Student: The target is a cupin domain-containing protein, with the sequence MAFYRLFTGPDGQSHMEEYKPPNEMPATGLVFRKHEPGNFIDWHTAPRKQFLVTLEGEVEIGLGDGTVYRLGPGDMMLAEDLDGQGHTTRAVGEIPRVSIAIPVE
The starting nanobody, numbered sequentially, is QVQLQESGGGLVQPGGSLRLSCAASGSVSSFAVTGWYRQPPGKQREWVATIFKSGRLGYADSVKGRFAISRDNAKNTVYLQMNDLKPEDTAVYYCNAKKGKSSSWGQGTQVTVSS

Predicted complex (target, then binder):
């Protein structure tokens, strides 16, 4: 189980770091998502500060320097790269990626 | 594909100033980020400064307070004002602009800081 933070650095690029969330965070909603294998979202920024939790399947997060992070069931990512180059998102593996997005304050 | 051309490099004494220009063949206001990078002799290219589409600025720690990035949308040009230059600022300086998956680099301009 990995916890990541995805954010925009001063260079305008998205960066990934290990993250330890607080035990409690205010949230404003919960969004269930399902993407078939091979689904690809080209370069984009996070629409808002949100936790993403992968429940089934796998996703690859691509960064501007070519680095790729692969997240599977139980992995969590705080997405807050709200400007800059952003990242790519690709559902991978053989089964659909099932995830929840949790907007946080 | 947007073409970028750097200019303004040269030989300067320590403590001197130079202003680099990066002229774009297209609209600089449409880029998500535009930035300056440099490659010192025998080293890898390193980030120097960024201007976001919004106008937000970012600087590497090594140049904060000495360098200033700016943009003139009417002239489709991004500038790097370099003050209080030091020998370690010697490098080829490159302009880079990114919009979505597109990334464009200039050919570079040499800056040499030597007494």

Tutor: Every structure and outcome here comes from prediction, with no binding measured.

Student: What happens with T50K and K101R?

Tutor: Computed binding goes down sharply. The binder's T50, in CDR2, hydrogen-bonds to the backbone of target D11, while K101, in CDR3, grazes target D42 and W43. The variant cannot be placed reliably. Lysine may be too long for the spot beside D11, but either mutation could be responsible.

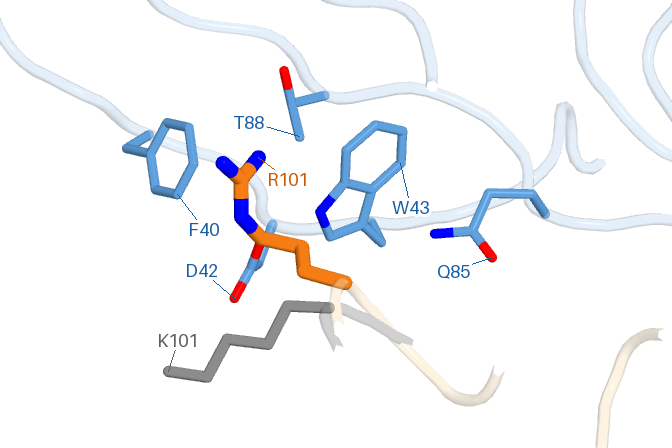
K101R overlaid on the earlier pose near target D42 and W43, with old side chains gray, new ones orange and target residues blue. In every panel, a dashed line is a polar contact in that particular model; the discussion ignores those that don't recur across predictions.

Student: And K98P, in CDR3?

Tutor: It outperforms the starting design in silico and becomes the reference. Lysine rests against target Q13 and Q85, whereas proline only brushes them, so contacts don't explain the gain. Proline restricts the backbone and may hold the loop in a useful shape.

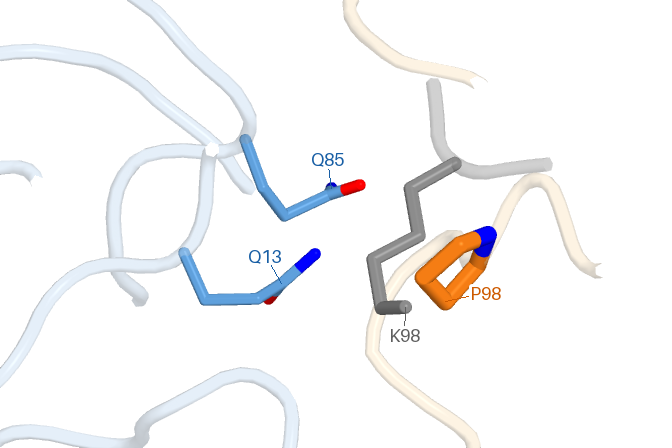
K98P by target Q13 and Q85, with the old binder overlaid on the new pose.

Student: How about F52L with P98K?

Tutor: Predicted binding is weaker. In CDR2, F52 covers target T8, G12, D83 and G84, while the smaller leucine reaches only the last two. The binder's V33 picks up target Q85, but restoring lysine gives up the helpful proline, so we cannot judge leucine separately.

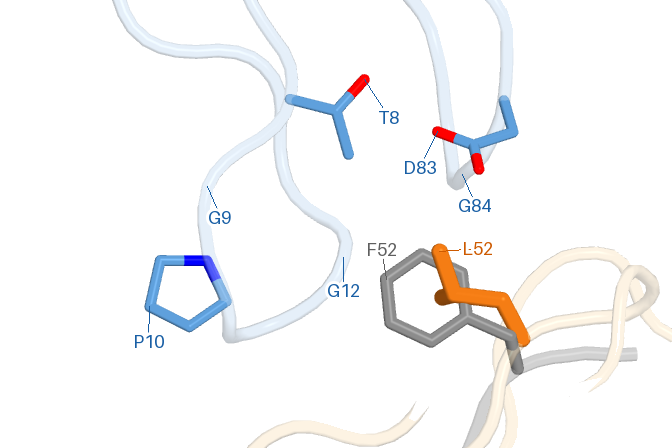
F52L beside target T8, G12, D83 and G84.

Student: What about F52Y and R56K?

Tutor: The pair is predicted to stabilize the complex, and both carry forward. Tyrosine keeps only the contact with target G12, and lysine loses arginine's salt bridge to target D83. However, the binder shifts: its framework Y37 now hydrogen-bonds to target D11, and V33 meets target Q85. The new placement may repay those losses, though neither mutation can be credited alone.

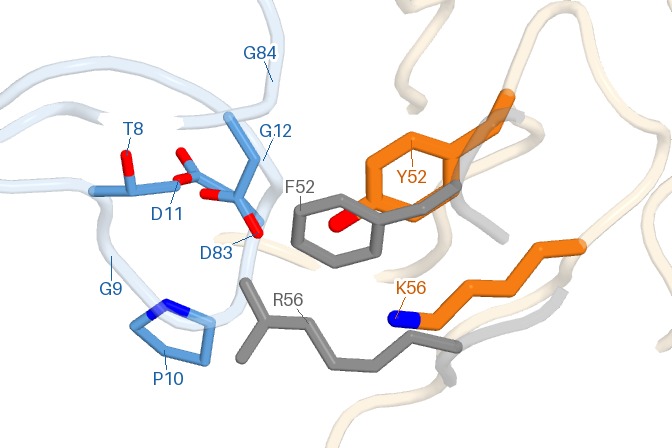
F52Y and R56K near target D11, G12 and D83.

Student: What do Y52V and S103A do?

Tutor: Computed binding goes down. Valine only skims target G12 and G84, and alanine drops serine's faint contact with target G64 to G66. The binder moves again, gaining contacts that include a salt bridge from K56 to target D83. It loses the hydrogen bonds from Y37 to target D11 and from N96 to target G64, which may matter more.

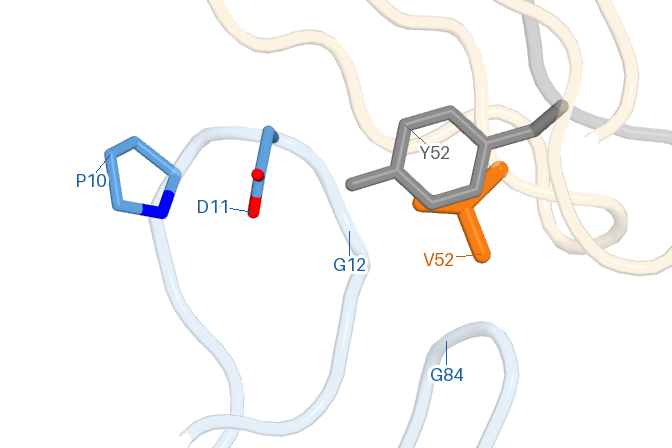
Y52V near target G12 and G84.

Student: Suppose we take P98F and K101Y?

Tutor: That variant underperforms badly in silico, with no dependable placement. In the reference, P98 nestles among target Q13, W43, G64 and Q85, and its backbone hydrogen-bonds to Q85. K101 lies against target F40, near the similarly charged R90. Tyrosine would remove that repulsion, but two aromatic rings may be more than this loop can accommodate.

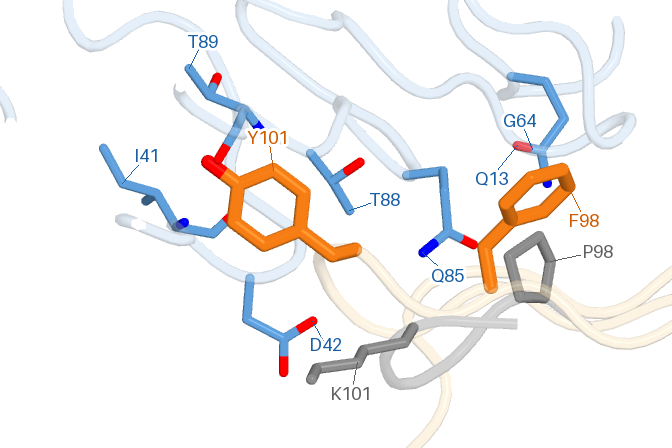
P98F and K101Y overlaid on the earlier pose near target Q13, D42, Q85 and T88.

Student: And T50N with N96T?

Tutor: Predicted binding is far weaker, and the binder's position becomes uncertain. Both original residues hydrogen-bond to the target's backbone, T50 at D11 and N96, in CDR3, at G64. The replacements are polar too, but such bonds need the right reach and angle, which these may lack.

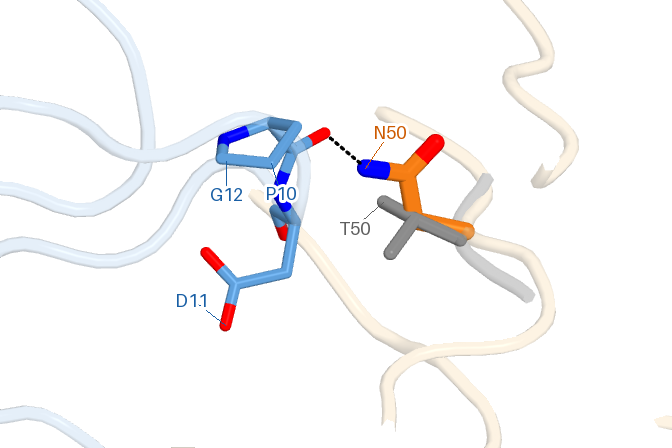
T50N beside target P10, D11 and G12.

Student: How do N96S and P98L fare?

Tutor: They are predicted to destabilize the complex severely, leaving no trustworthy model of it. Serine may be too short to make asparagine's bond to target G64, and leucine lacks the rigid ring that sits between target Q13 and Q85.

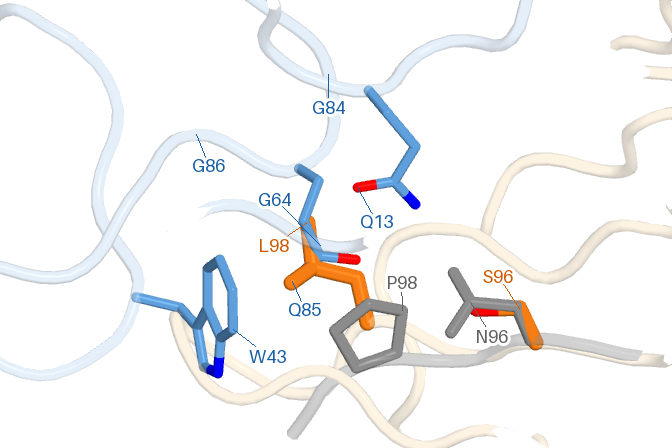
P98L and N96S overlaid on the earlier pose near target Q13, G64 and Q85.

Student: What comes of V33I and K99F?

Tutor: The variant underperforms in silico. In CDR1, valine contacts target G12, G84 and Q85; isoleucine, though larger, loses G12. Phenylalanine gives up lysine's light touch on target W43, and the binder's P98 loses its backbone bond to Q85. Extra hydrophobic bulk seems to disturb the fit.

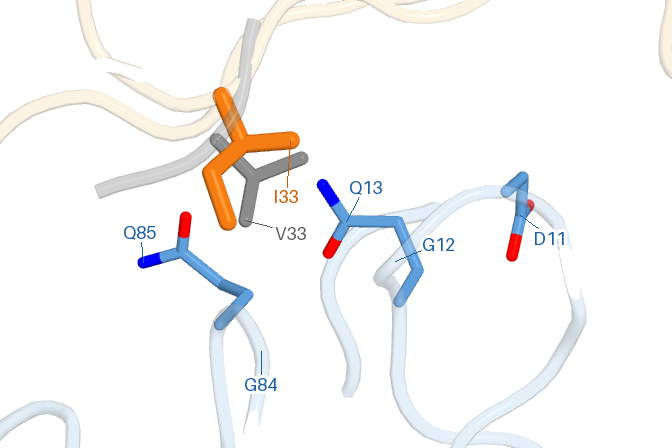
V33I among target G12, G84 and Q85.

Student: And N96L with G100S?

Tutor: Computed binding drops steeply. Leucine's side chain cannot hydrogen-bond and only grazes target G64 and D65. At position 100, glycine's backbone bond to target W43 gives way to a serine bond to target D42. The binder's P98 also loses its Q13 contact and Q85 bond, so the disruption appears to spread along CDR3.

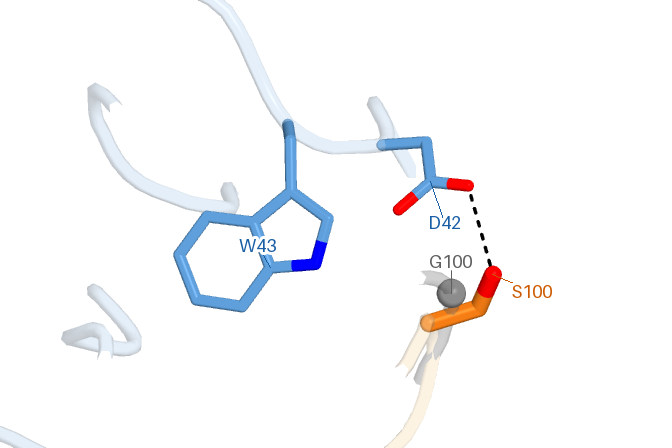
G100S beside target D42 and W43.

Student: What about T50L and G100Q?

Tutor: Predicted binding is much weaker, and the model cannot settle on an arrangement. Leucine has no hydroxyl to offer the backbone of target D11. Glutamine may hinder the bend that lets glycine bond to target W43.

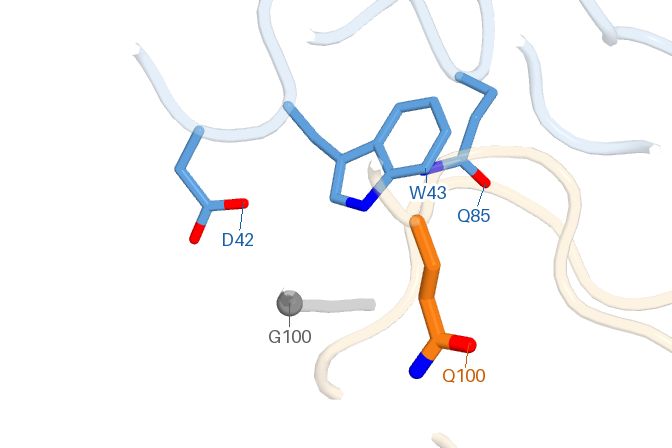
G100Q overlaid on the earlier pose near target D42, W43 and Q85.

Student: How does P98I with K99E do?

Tutor: It underperforms by a wide margin in silico. K99 has little contact with target W43, but glutamate would put negative charge near a loop that also carries target D42. Isoleucine removes the proline against target Q85. With the placement unresolved, both remain possible causes.

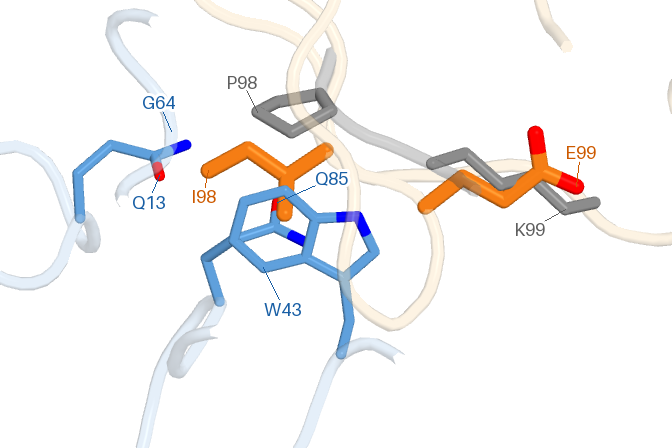
P98I and K99E overlaid on the earlier pose near target Q13, W43 and Q85.

Student: And V33A with G100L?

Tutor: Computed binding falls a long way, and no reliable complex emerges. Alanine would fill less of valine's space against target G12, G84 and Q85, while leucine adds bulk where glycine's backbone approaches target W43.

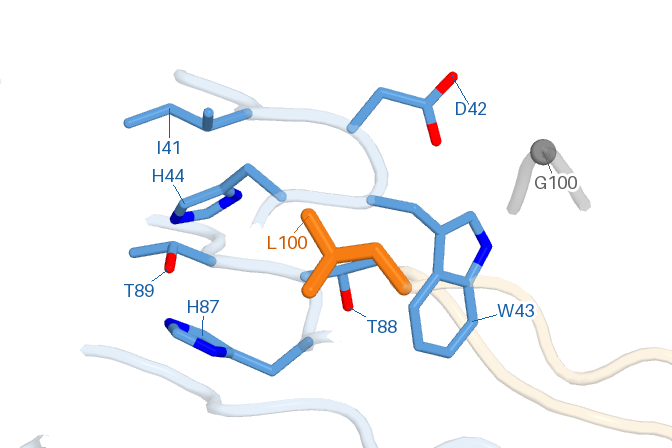
G100L overlaid on the earlier pose near target D42, W43 and H44.

Student: What happens with N96Y and S103Q?

Tutor: They are predicted to destabilize the complex greatly, and the docking is uncertain. N96 bonds to target G64, and S103 lies lightly along target G64 to G66. Both replacements are larger and may crowd that stretch of backbone.

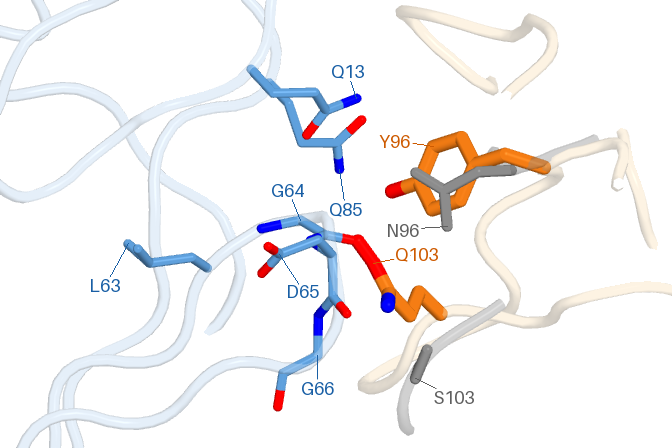
S103Q and N96Y near target G64, D65 and G66.

Student: What about T50S and N96T?

Tutor: Predicted binding is far weaker, without a credible placement. Serine retains a hydroxyl that could bond to target D11, whereas threonine replaces the amide that reaches target G64. I suspect N96T, since every variant so far that changes N96 fares very poorly, though each carries a second mutation.

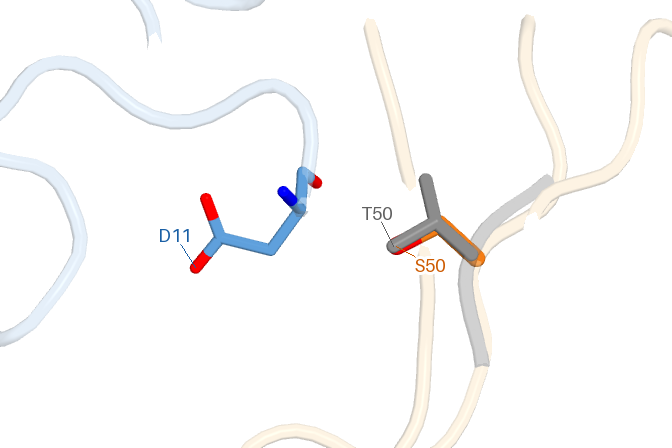
T50S overlaid on the earlier pose beside target D11.

Student: And S103T alone?

Tutor: Computed binding goes down sharply, and the binder's position is again unclear. Serine's slight contact with target G64 to G66 hardly explains so large an effect. Threonine adds just a methyl group, so space may be tight or the branching may strain the loop.

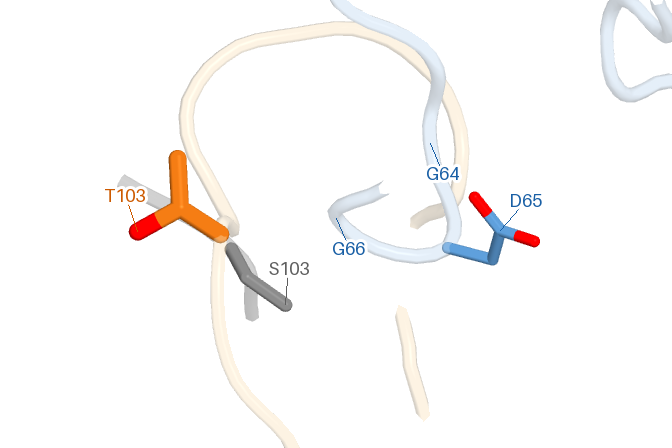
S103T overlaid on the earlier pose beside target G64, D65 and G66.

Student: How do G100D and K101T fare?

Tutor: The variant underperforms in silico. Aspartate loses glycine's backbone bond and only brushes target W43. Threonine removes the positive charge near target R90, but trades contact with F40 for a faint one with target T88. Any electrostatic relief seems insufficient to cover the losses.

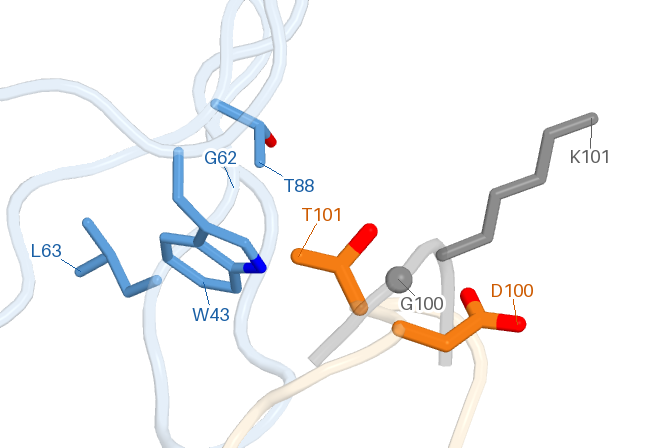
K101T and G100D near target W43 and T88, with the old binder overlaid on the new pose.

Student: And T50S with K101G?

Tutor: Predicted binding is stronger, making this the reference. Serine keeps the bond to the backbone of target D11. G101 sheds the charge near target R90 and makes a backbone bond to target D42, although G100 loses its bond to W43. The binder's A32 also gains contact with target Q85. The mutations share the credit, but serine is evidently tolerated, which strengthens the earlier suspicion of N96T.

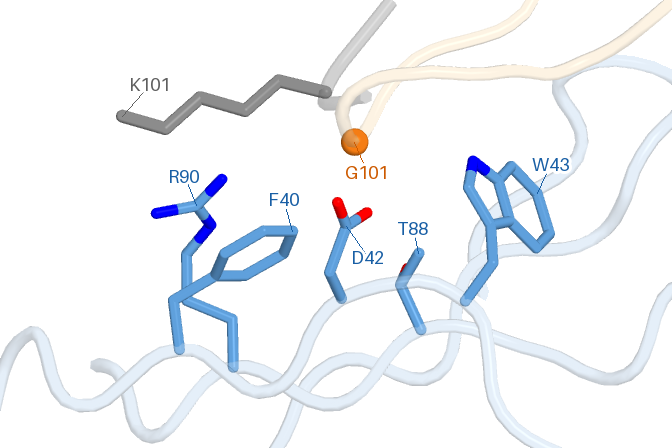
K101G near target F40, D42, W43 and R90.

Student: Which design is best overall?

Tutor: That last one, combining T50S, F52Y, R56K, K98P and K101G. It far outperforms the start in silico, with a confidently predicted interface. Its sequence is QVQLQESGGGLVQPGGSLRLSCAASGSVSSFAVTGWYRQPPGKQREWVASIYKSGKLGYADSVKGRFAISRDNAKNTVYLQMNDLKPEDTAVYYCNAPKGGSSSWGQGTQVTVSS

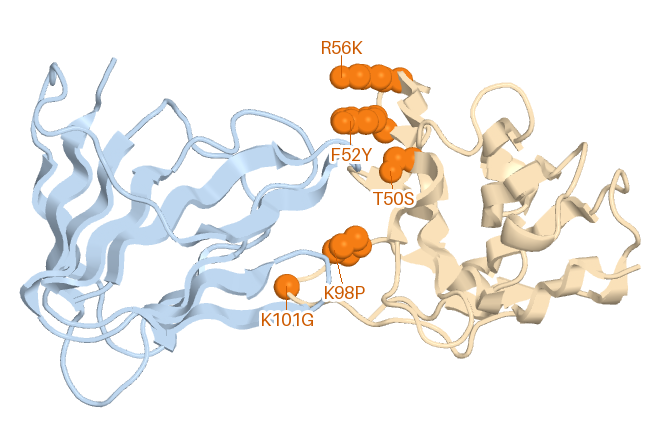
The final complex, with the target pale blue, the binder pale orange and side chains changed from the start as orange spheres.

Student: So what does this target want from a binder?

Tutor: The predictions favor a close fit to its loops, with many hydrogen bonds to backbone. Around target P10 to G12, they favor the binder's aromatic Y37, W47 and Y52, plus a small hydroxyl side chain at 50. Binder A32, V33 and the rigid P98 gather around target Q85. Along target G64 and D65, the binder's N96 amide, S103 hydroxyl and W105 supply hydrogen bonds. Glycines at binder positions 100 and 101 suit the approach to target D42 and W43, while the salt bridge to target D83 appears dispensable.

They disfavor replacing N96 or P98, enlarging positions 50, 100 or 103, and possibly putting positive charge near target R90. Most of that rests on paired mutations; only the gain from K98P and the loss from S103T are seen in isolation.